Q: A loop phenylalanine, flanked by a cysteine and an asparagine, marks this site on a DUF397 domain-containing protein from Endozoicomonas. The target reads: MNSYFEKDSHFKKSLACPPCFNVRCVTVAISPNQEVAMRNSSDPQKTTLVFNRDEWDAFIKGVKGGDFDIR

The starting antibody Fv, numbered sequentially along each chain, reads: VH: QVQLVESGPALVKPTQTLTLTCSFSGFSLTTPGILVSWIRQPPGKALEWLALINSKDEKAYSSSLKTRLTISKDTSKSQVVLTMTNMDPVDTATYYCARGYYDDVNHDLSIDLWGRGTLVTVSS VL: QPVLTQPPSASGTPGQRVTISCSGSSSDKGFYNVSWYQQVPGTAPKLLIYGNDERPSGVPDRFSGSKSATSASLAISGLQSEDEADYYCAAITDIDNLTLVFGGGTKLTVL

A model of the two together, with the target as the first chain:
């Protein structure tokens, strides 16, 4: 795994995820070489999924198009 | 100068209510992530977390002591107050007021500045 | 109730390396990032390590930390007589009911 994702300070959450004690969020790190990692903030194991730029770009386009909206 | 100072020391009788005031200076309880926590330590025993409060008035309490504890703040006075009901001789301890930081991305809580502590004695 | 277990004591001679463990209960979830505290007798605790392995300003680099999902370790290399103290780990164990837990403490003796 890209060593960039071994540093917890590189992970951020969306501003849509409020800053409060019990919040559970998707967190994301974007490396300088344009790899992307995702975590569930509630997971103490810090299971990390890594995506390349093309995978992430397609995911974001799908998100903006509503592909993953929960009804 | 950054510091926290606990009120006391105190001598209380069994069943009485303890009220402790933490007066702090050199930082504001308005910065995201900053919190104030109470921790106690009976003589010769381990540290025990009691409660905490942050700038948004969010509060958390030790599960075993939750029904006896109330934490509150007065931001204009830079004070945090702990109330503990129904005191018992086993509650005799040094009580610390401390500043912490909570990282809600990684659920990391650290206590980076401690008061000197105040002795609370509950008579037998 | 989640517990962080530490050995009650540890010892070493000056110049040696000592490790102090901090283990979660057999809970399947583990515990979150660990902080470590030093307490010299008669004084308030002092933060040594946060975020599992980060040192605050002023803490010597001979103190280091590590963590797995259910276990953490503090290492002290180049042991010095002033390192004789009590050491505590602490971590969040439940985020739904935010709960900070301290370990039972380890008394380090420098022989």
């Amino acid at each position: 795994m890209n060593s960039y994702f071994e540093k917890d300070s590189h992970f951020k959450k969306s501003l849509a995820c409020p800053p409060c004690f019990n919040v559970r969020c998707v967190t994301v790190a974007i490396s300088p070489n344009q790899e992307v990692a995702m975590r569930n903030s509630s997971d103490p194991q810090k299971t990390t999924l890594v995506f390349n730029r093309d995978e992430w770009d397609a995911f974001i386009k799908g998100v903006k198009g509503g592909d993953f909206d929960i009804r | 100068q950054v510091q926290l100072v606990e009120s006391g020391p105190a001598l209380v009788k069994p069943t009485q209510t303890l009220t402790l005031t933490c007066s702090f200076s050199g930082f504001s309880l308005t910065t995201p992530g900053i919190l104030v926590s109470w921790i106690r330590q009976p003589p010769g025993k381990a540290l025990e977390w009691l409660a905490l409060i942050n700038s948004k008035d969010e509060k958390a309490y030790s599960s075993s002591l939750k029904t006896r504890l109330t934490i509150s703040k007065d931001t204009s006075k830079s004070q945090v107050v702990l109330t503990m009901t129904n005191m018992d001789p086993v509650d005799t301890a040094t009580y610390y007021c401390a500043r912490g930081y909570y990282d809600d991305v990684n659920h990391d809580l650290s206590i980076d500045l401690w008061g000197r502590g105040t002795l609370v004695t509950v008579s037998s | 109730q989640p517990v962080l277990t530490q050995p009650p004591s540890a010892s070493g001679t000056p110049g040696q390396r000592v490790t102090i463990s901090c283990s979660g209960s057999s809970s399947d979830k583990g515990f979150y990032n660990v902080s470590w505290y030093q307490q010299v007798p008669g004084t308030a605790p002092k933060l040594l390590i946060y975020g599992n392995d980060e040192r605050p300003s002023g803490v010597p680099d001979r103190f280091s930390g590590s963590k797995s999902a259910t276990s953490a370790s503090l290492a002290i290399s180049g042991l010095q007589s002033e390192d004789e103290a009590d050491y505590y780990c602490a971590a969040i164990t439940d985020i739904d009911n935010l709960t900070l837990v301290f370990g039972g403490g380890t008394k380090l003796t420098v022989l």

What are the answers based on?

A: Every structure and every verdict on binding comes from computation, not measurement. Each mutant is compared with the reference, the best design so far.

Q: Heavy-chain Leu52 rests against target Phe21. I'm curious whether Leu52 to Trp leaves the target bound more firmly.

A: No, less firmly, by prediction. No reliable complex emerges, but the larger ring may crowd Phe21.

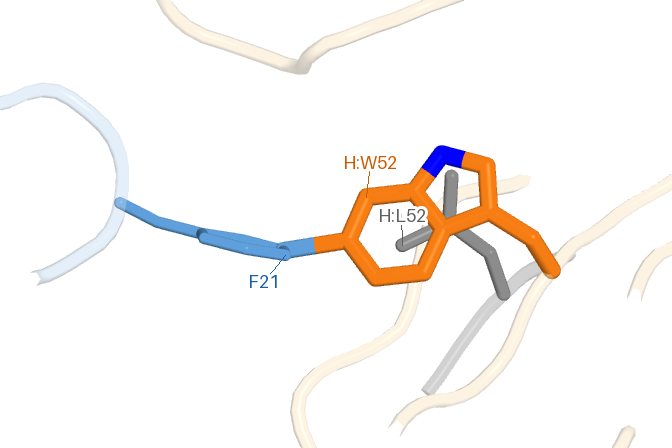
Heavy-chain Leu52 to Trp beside target Phe21, with the old side chain gray, the new orange and target residues blue. In every panel, a dashed line is a polar contact in that particular model; some don't hold up in repeat predictions, and the text doesn't count them.

Q: Heavy-chain Asn106 touches target Asp8, light-chain Phe31 grazes target Pro44, and light-chain Asp96 forms a salt bridge with target Arg24. Would Asn106 to Gly, Phe31 to Leu and Asp96 to Ser make the binder better?

A: Probably not; it looks far worse, with no dependable placement. Losing the salt bridge could matter, but the three substitutions cannot be separated.

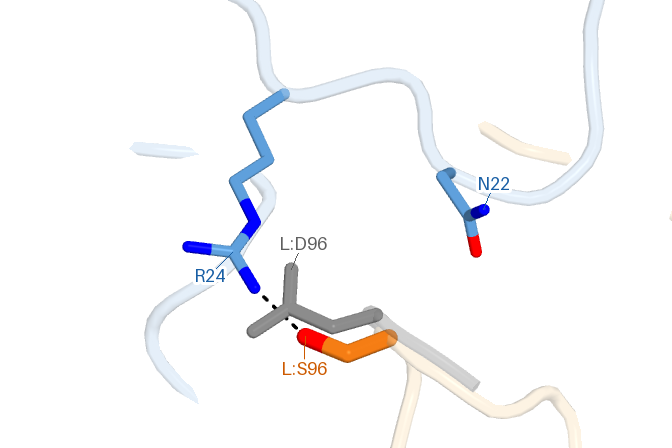
Light-chain Asp96 to Ser, with target Asn22 and Arg24.

Q: Heavy-chain His107 hydrogen-bonds to the backbone of target Ser41. Is binding diminished by His107 to Asp?

A: Yes, predicted binding is greatly diminished. The pose is uncertain, though a negative charge may be costly to bury here.

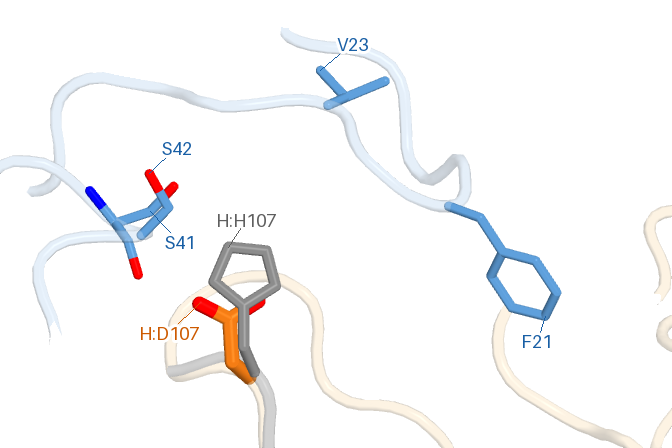
Heavy-chain His107 to Asp, with target Phe21, Val23, Ser41 and Ser42.

Q: Heavy-chain Leu52 and Tyr102 contact target Phe21, Tyr102 also bonding to its backbone. Light-chain Tyr32 lies against target Ser42 and Pro44, hydrogen-bonding to the Ser42 backbone. With Leu52 to Trp, Tyr102 to Ile and Tyr32 to Phe, would binding suffer?

A: Yes, badly, in the prediction, and no trustworthy pose remains. Both tyrosine hydroxyls disappear, and Trp52 is already unfavorable alone.

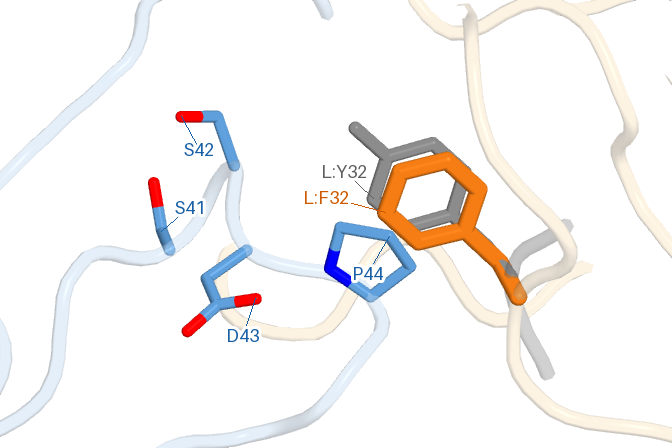
Light-chain Tyr32 to Phe, with target Ser41 through Pro44.

Q: Say we change only light-chain Tyr32, that partner of target Ser42 and Pro44, to Glu. Gain, loss, or no real change?

A: A large predicted loss. The geometry is unresolved, but Glu gives up the ring and may bring negative charge near target Asp43.

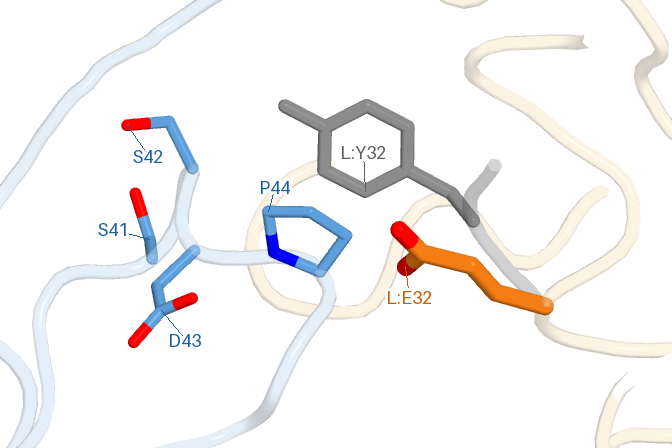
Light-chain Tyr32 to Glu, with target Ser41 through Pro44.

Q: Do light-chain Tyr32 to Ile and Asp96 to Ala, at the contacts with target Ser42, Pro44 and Arg24, give a firmer hold?

A: No, a far weaker one is predicted, without a credible pose. Neither new side chain can form hydrogen bonds, and either substitution could be responsible.

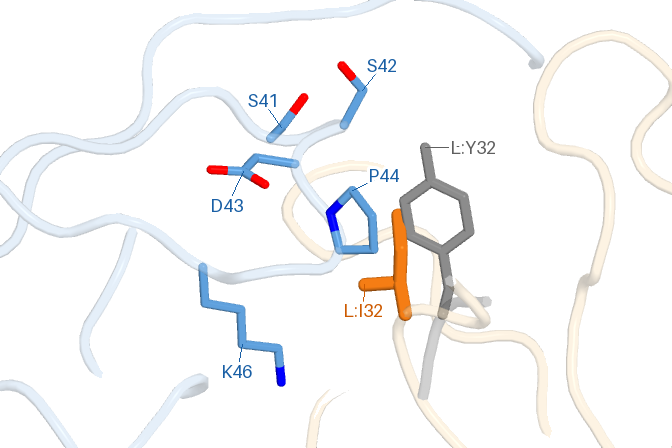
Light-chain Tyr32 to Ile, with target Ser41 through Pro44 and Lys46.

Q: Heavy-chain His107 bonds to target Ser41, while light-chain Gly30 has no steady contact. Would His107 to Ile with Gly30 to Ala make the binder better?

A: Probably, yes, and this mutant becomes the reference. Ile107 only brushes Ser41, Ala30 settles against target Pro44, and light-chain Ile95 stops packing against target Arg24. The added nonpolar contact may help, though neither substitution is isolated.

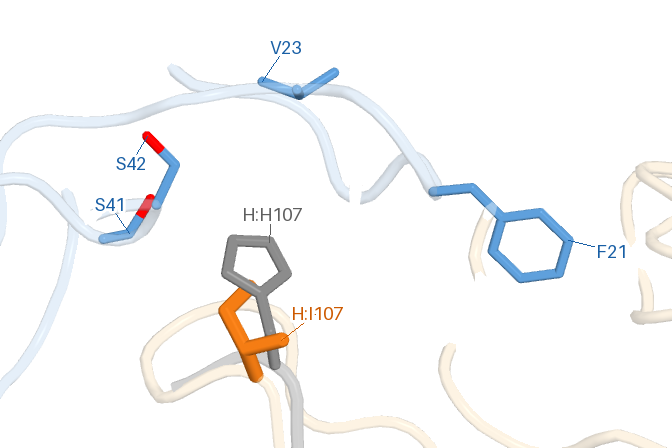
Heavy-chain His107 to Ile, with target Phe21, Val23, Ser41 and Ser42.

Q: Heavy-chain Tyr102 holds target Phe21, heavy-chain Ile107 skims target Ser41, and light-chain Ile95 touches target Ser42. Is binding diminished by Tyr102 to Trp, Ile107 back to His and Ile95 to Val?

A: Yes, predicted binding is diminished. His107 regains its hydrogen bond, but Trp102 meets Phe21 without one, and the shorter Val95 makes only glancing contacts. Looser packing might outweigh the restored bond.

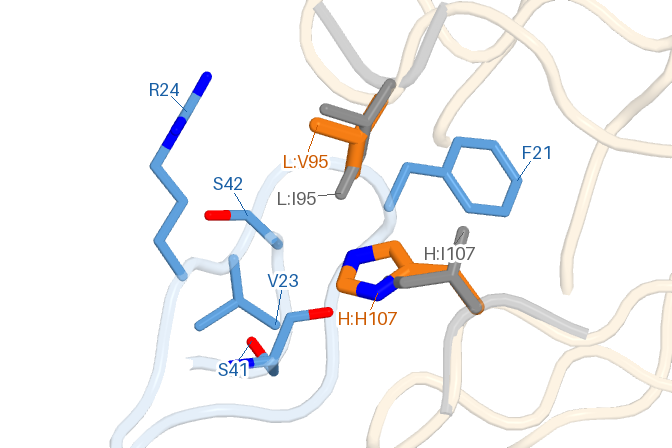
Light-chain Ile95 to Val and heavy-chain Ile107 to His, with target Phe21, Val23, Arg24, Ser41 and Ser42.

Q: Heavy-chain Val105 nestles among target Phe11, Lys12, Lys13 and Thr27; light-chain Leu98 touches target Phe21. With Val105 to Glu and Leu98 to Val, would binding suffer?

A: Yes, it is expected to. Val98 still reaches Phe21. Glu105 keeps both lysines and bonds to the Lys13 backbone, but loses Phe11 and Thr27, suggesting that this spot prefers a nonpolar group. Val98 may also contribute.

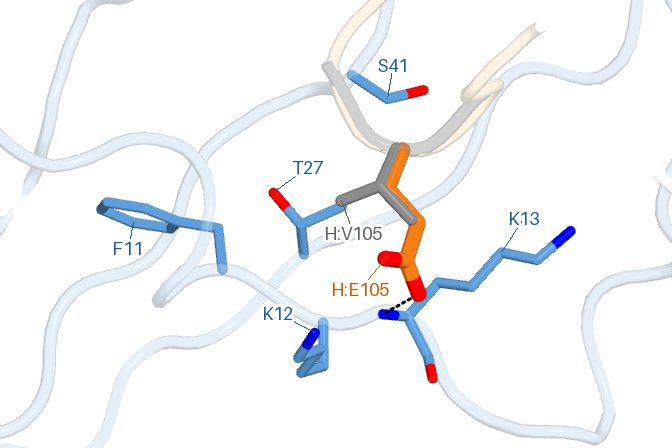
Heavy-chain Val105 to Glu, with target Phe11, Lys12, Lys13, Thr27 and Ser41.

Q: Light-chain Phe31 only grazes target Pro44. Say we make it Asn: gain, loss, or no real change?

A: A predicted loss. Asn31 contacts target Pro44 and Gln45, but light-chain Ala30, Tyr32 and Ala69 lose their packing against target Pro44, Ser42 and Gln45, respectively. The phenyl ring may support its own loop.

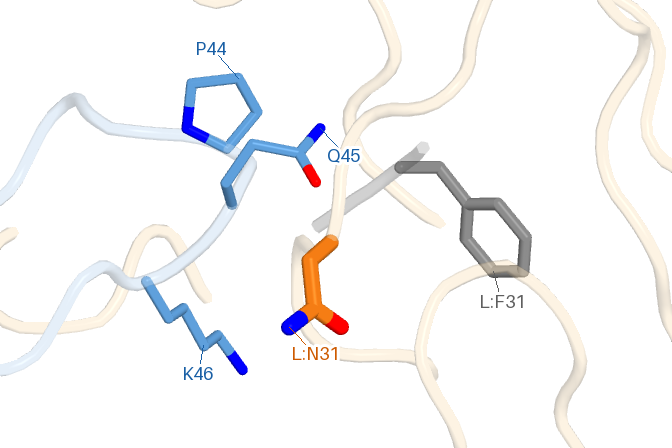
Light-chain Phe31 to Asn, with the old binder overlaid on the new pose, beside target Pro44, Gln45 and Lys46.

Q: Light-chain Tyr32 still meets target Ser42 and Pro44. Does Tyr32 to Arg leave the target bound more firmly?

A: No, much less firmly, according to the prediction. No reliable pose explains why; in these surroundings, a flexible cation may be a poor replacement for the ring.

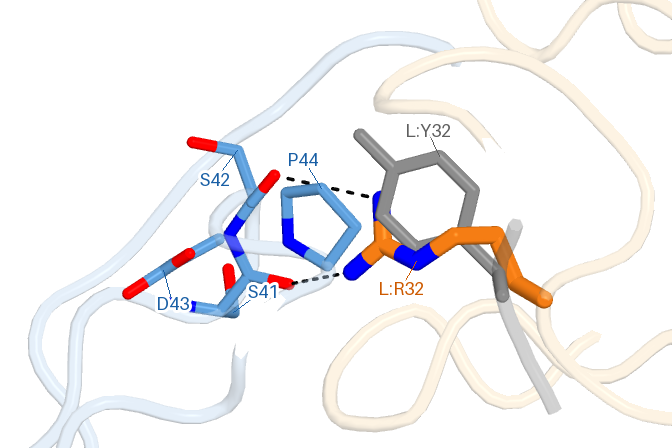
Light-chain Tyr32 to Arg, with target Ser41 through Pro44.

Q: Heavy-chain Glu58 touches target Cys20 and Phe21, heavy-chain Asn106 bonds to the backbone of target Asp8, and light-chain Leu98 touches Phe21. Would Glu58 to Gln, Asn106 to Asp and Leu98 to Val improve things?

A: Probably not; this looks far worse, and its placement is uncertain. Asp106 could repel Asp8, although the other substitutions may share the blame.

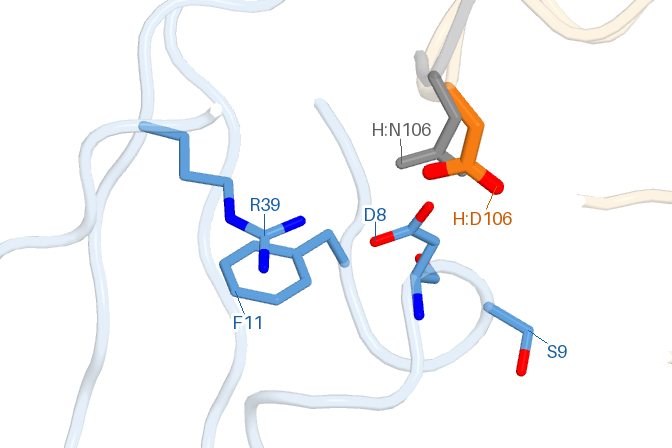
Heavy-chain Asn106 to Asp, with target Asp8, Ser9, Phe11 and Arg39.

Q: Light-chain Asn33 hydrogen-bonds to target Asp8 and Lys46, light-chain Tyr32 meets target Ser42 and Pro44, and heavy-chain Tyr102 holds target Phe21. Is binding diminished by Asn33 to Asp, Tyr32 to Arg and Tyr102 to Trp?

A: No, predicted binding is enhanced, making this the reference. Asp33 forms a salt bridge with Lys46 despite lying near Asp8. Arg32 bonds to the backbone of target Ser41 and lies against Pro44. Trp102 packs against Phe21 without the hydrogen bond, and heavy-chain Lys56 loses its bond to target Pro19. Since Arg32 alone fares badly, context matters: perhaps neighboring Asp33 balances its charge.

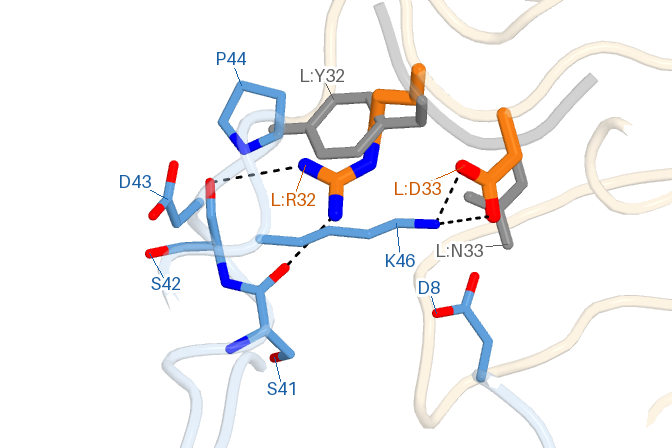
Light-chain Tyr32 to Arg and Asn33 to Asp, with target Asp8, Ser41 through Pro44 and Lys46.

Q: Heavy-chain Lys56 now just brushes target Pro19 and Cys20. If it became Leu, would binding suffer?

A: No, it is predicted to improve, and the reference now carries Leu56. The contacts stay equally faint, so they don't explain the gain. Removing an unpaired charge beside nonpolar residues might help.

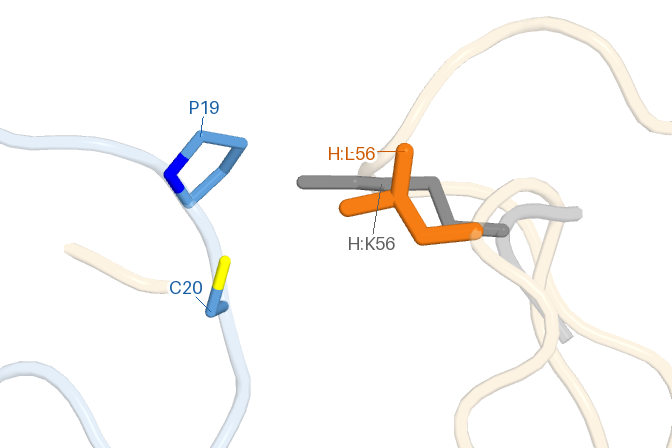
Heavy-chain Lys56 to Leu, with target Pro19 and Cys20.

Q: Heavy-chain Asp104 touches target Pro19 and forms a salt bridge with target Lys13. Say we make it Pro: gain, loss, or no real change?

A: A large predicted loss. Pro104 touches both residues but cannot pair with the lysine's charge, and it may distort the loop. New hydrogen bonds elsewhere apparently fail to compensate.

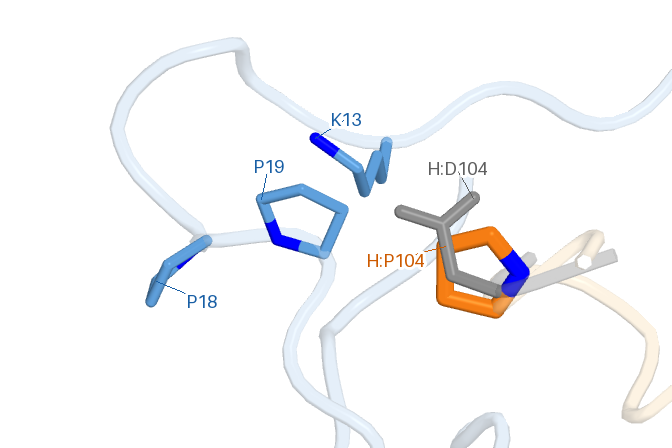
Heavy-chain Asp104 to Pro, with target Lys13, Pro18 and Pro19.

Q: Heavy-chain Leu35 contacts target Phe21, heavy-chain Asn106 bonds to target Asp8, and light-chain Ile95 bonds through its backbone to target Arg24. Do Leu35 to Phe, Asn106 to Gln and Ile95 to Leu give a firmer hold?

A: No, a far weaker one is predicted. Gln106 and Leu95 keep those bonds, but Phe35 has no steady target contact, and heavy-chain Val105 loses target Lys12. Disturbed packing around Phe21 is plausible, though not isolated.

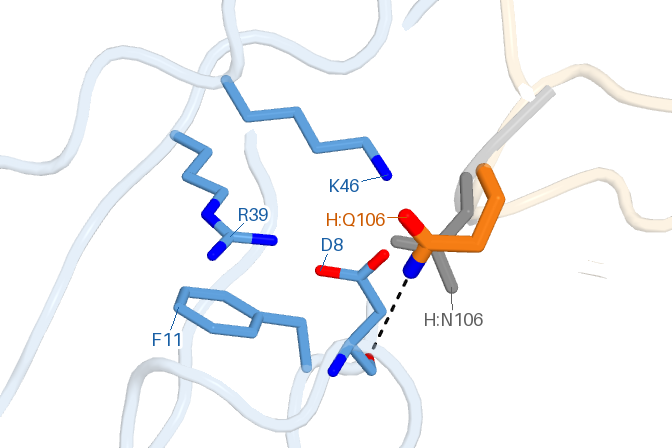
Heavy-chain Asn106 to Gln, with target Asp8, Phe11, Arg39 and Lys46.

Q: Which design comes out best?

A: The one carrying heavy-chain Leu56, Trp102 and Ile107 with light-chain Ala30, Arg32 and Asp33. It is predicted to bind far better than the start, with a confidently modelled interface: VH: QVQLVESGPALVKPTQTLTLTCSFSGFSLTTPGILVSWIRQPPGKALEWLALINSLDEKAYSSSLKTRLTISKDTSKSQVVLTMTNMDPVDTATYYCARGYWDDVNIDLSIDLWGRGTLVTVSS VL: QPVLTQPPSASGTPGQRVTISCSGSSSDKAFRDVSWYQQVPGTAPKLLIYGNDERPSGVPDRFSGSKSATSASLAISGLQSEDEADYYCAAITDIDNLTLVFGGGTKLTVL

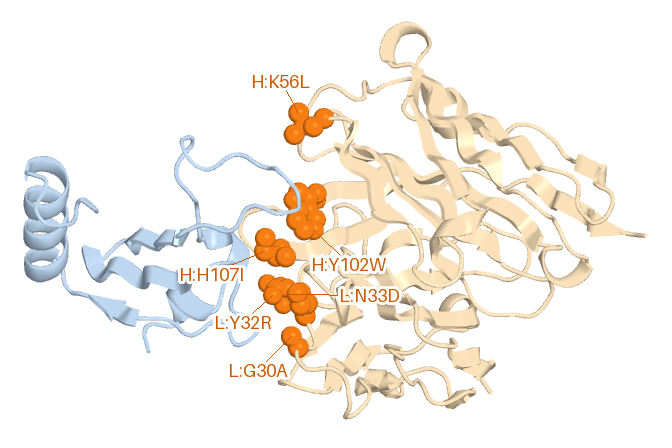
The final complex, with the target pale blue, the binder pale orange and side chains that differ from the start as orange spheres.

Q: What does this target want from a binder?

A: The predictions favor enclosing target Phe21 with heavy-chain Leu35, Leu52, Asn54, Glu58 and Trp102, plus light-chain Leu98. They favor nonpolar side chains at heavy-chain 56, 105 and 107, and neutral Asn106 against target Asp8. Acids suit the target's lysines: heavy-chain Asp104 for Lys13, light-chain Asp33 for Lys46 and light-chain Glu54 for Lys7. Near target Pro44, they favor light-chain Ala30 and Phe31, with Arg32 only alongside its companion substitutions.

They disfavor extra bulk at heavy-chain 52, proline at heavy-chain 104, and acids at heavy-chain 107 or light-chain 32. Acids at heavy-chain 105 or 106 and removal of light-chain Asp96 also look risky, though those appear only in combinations.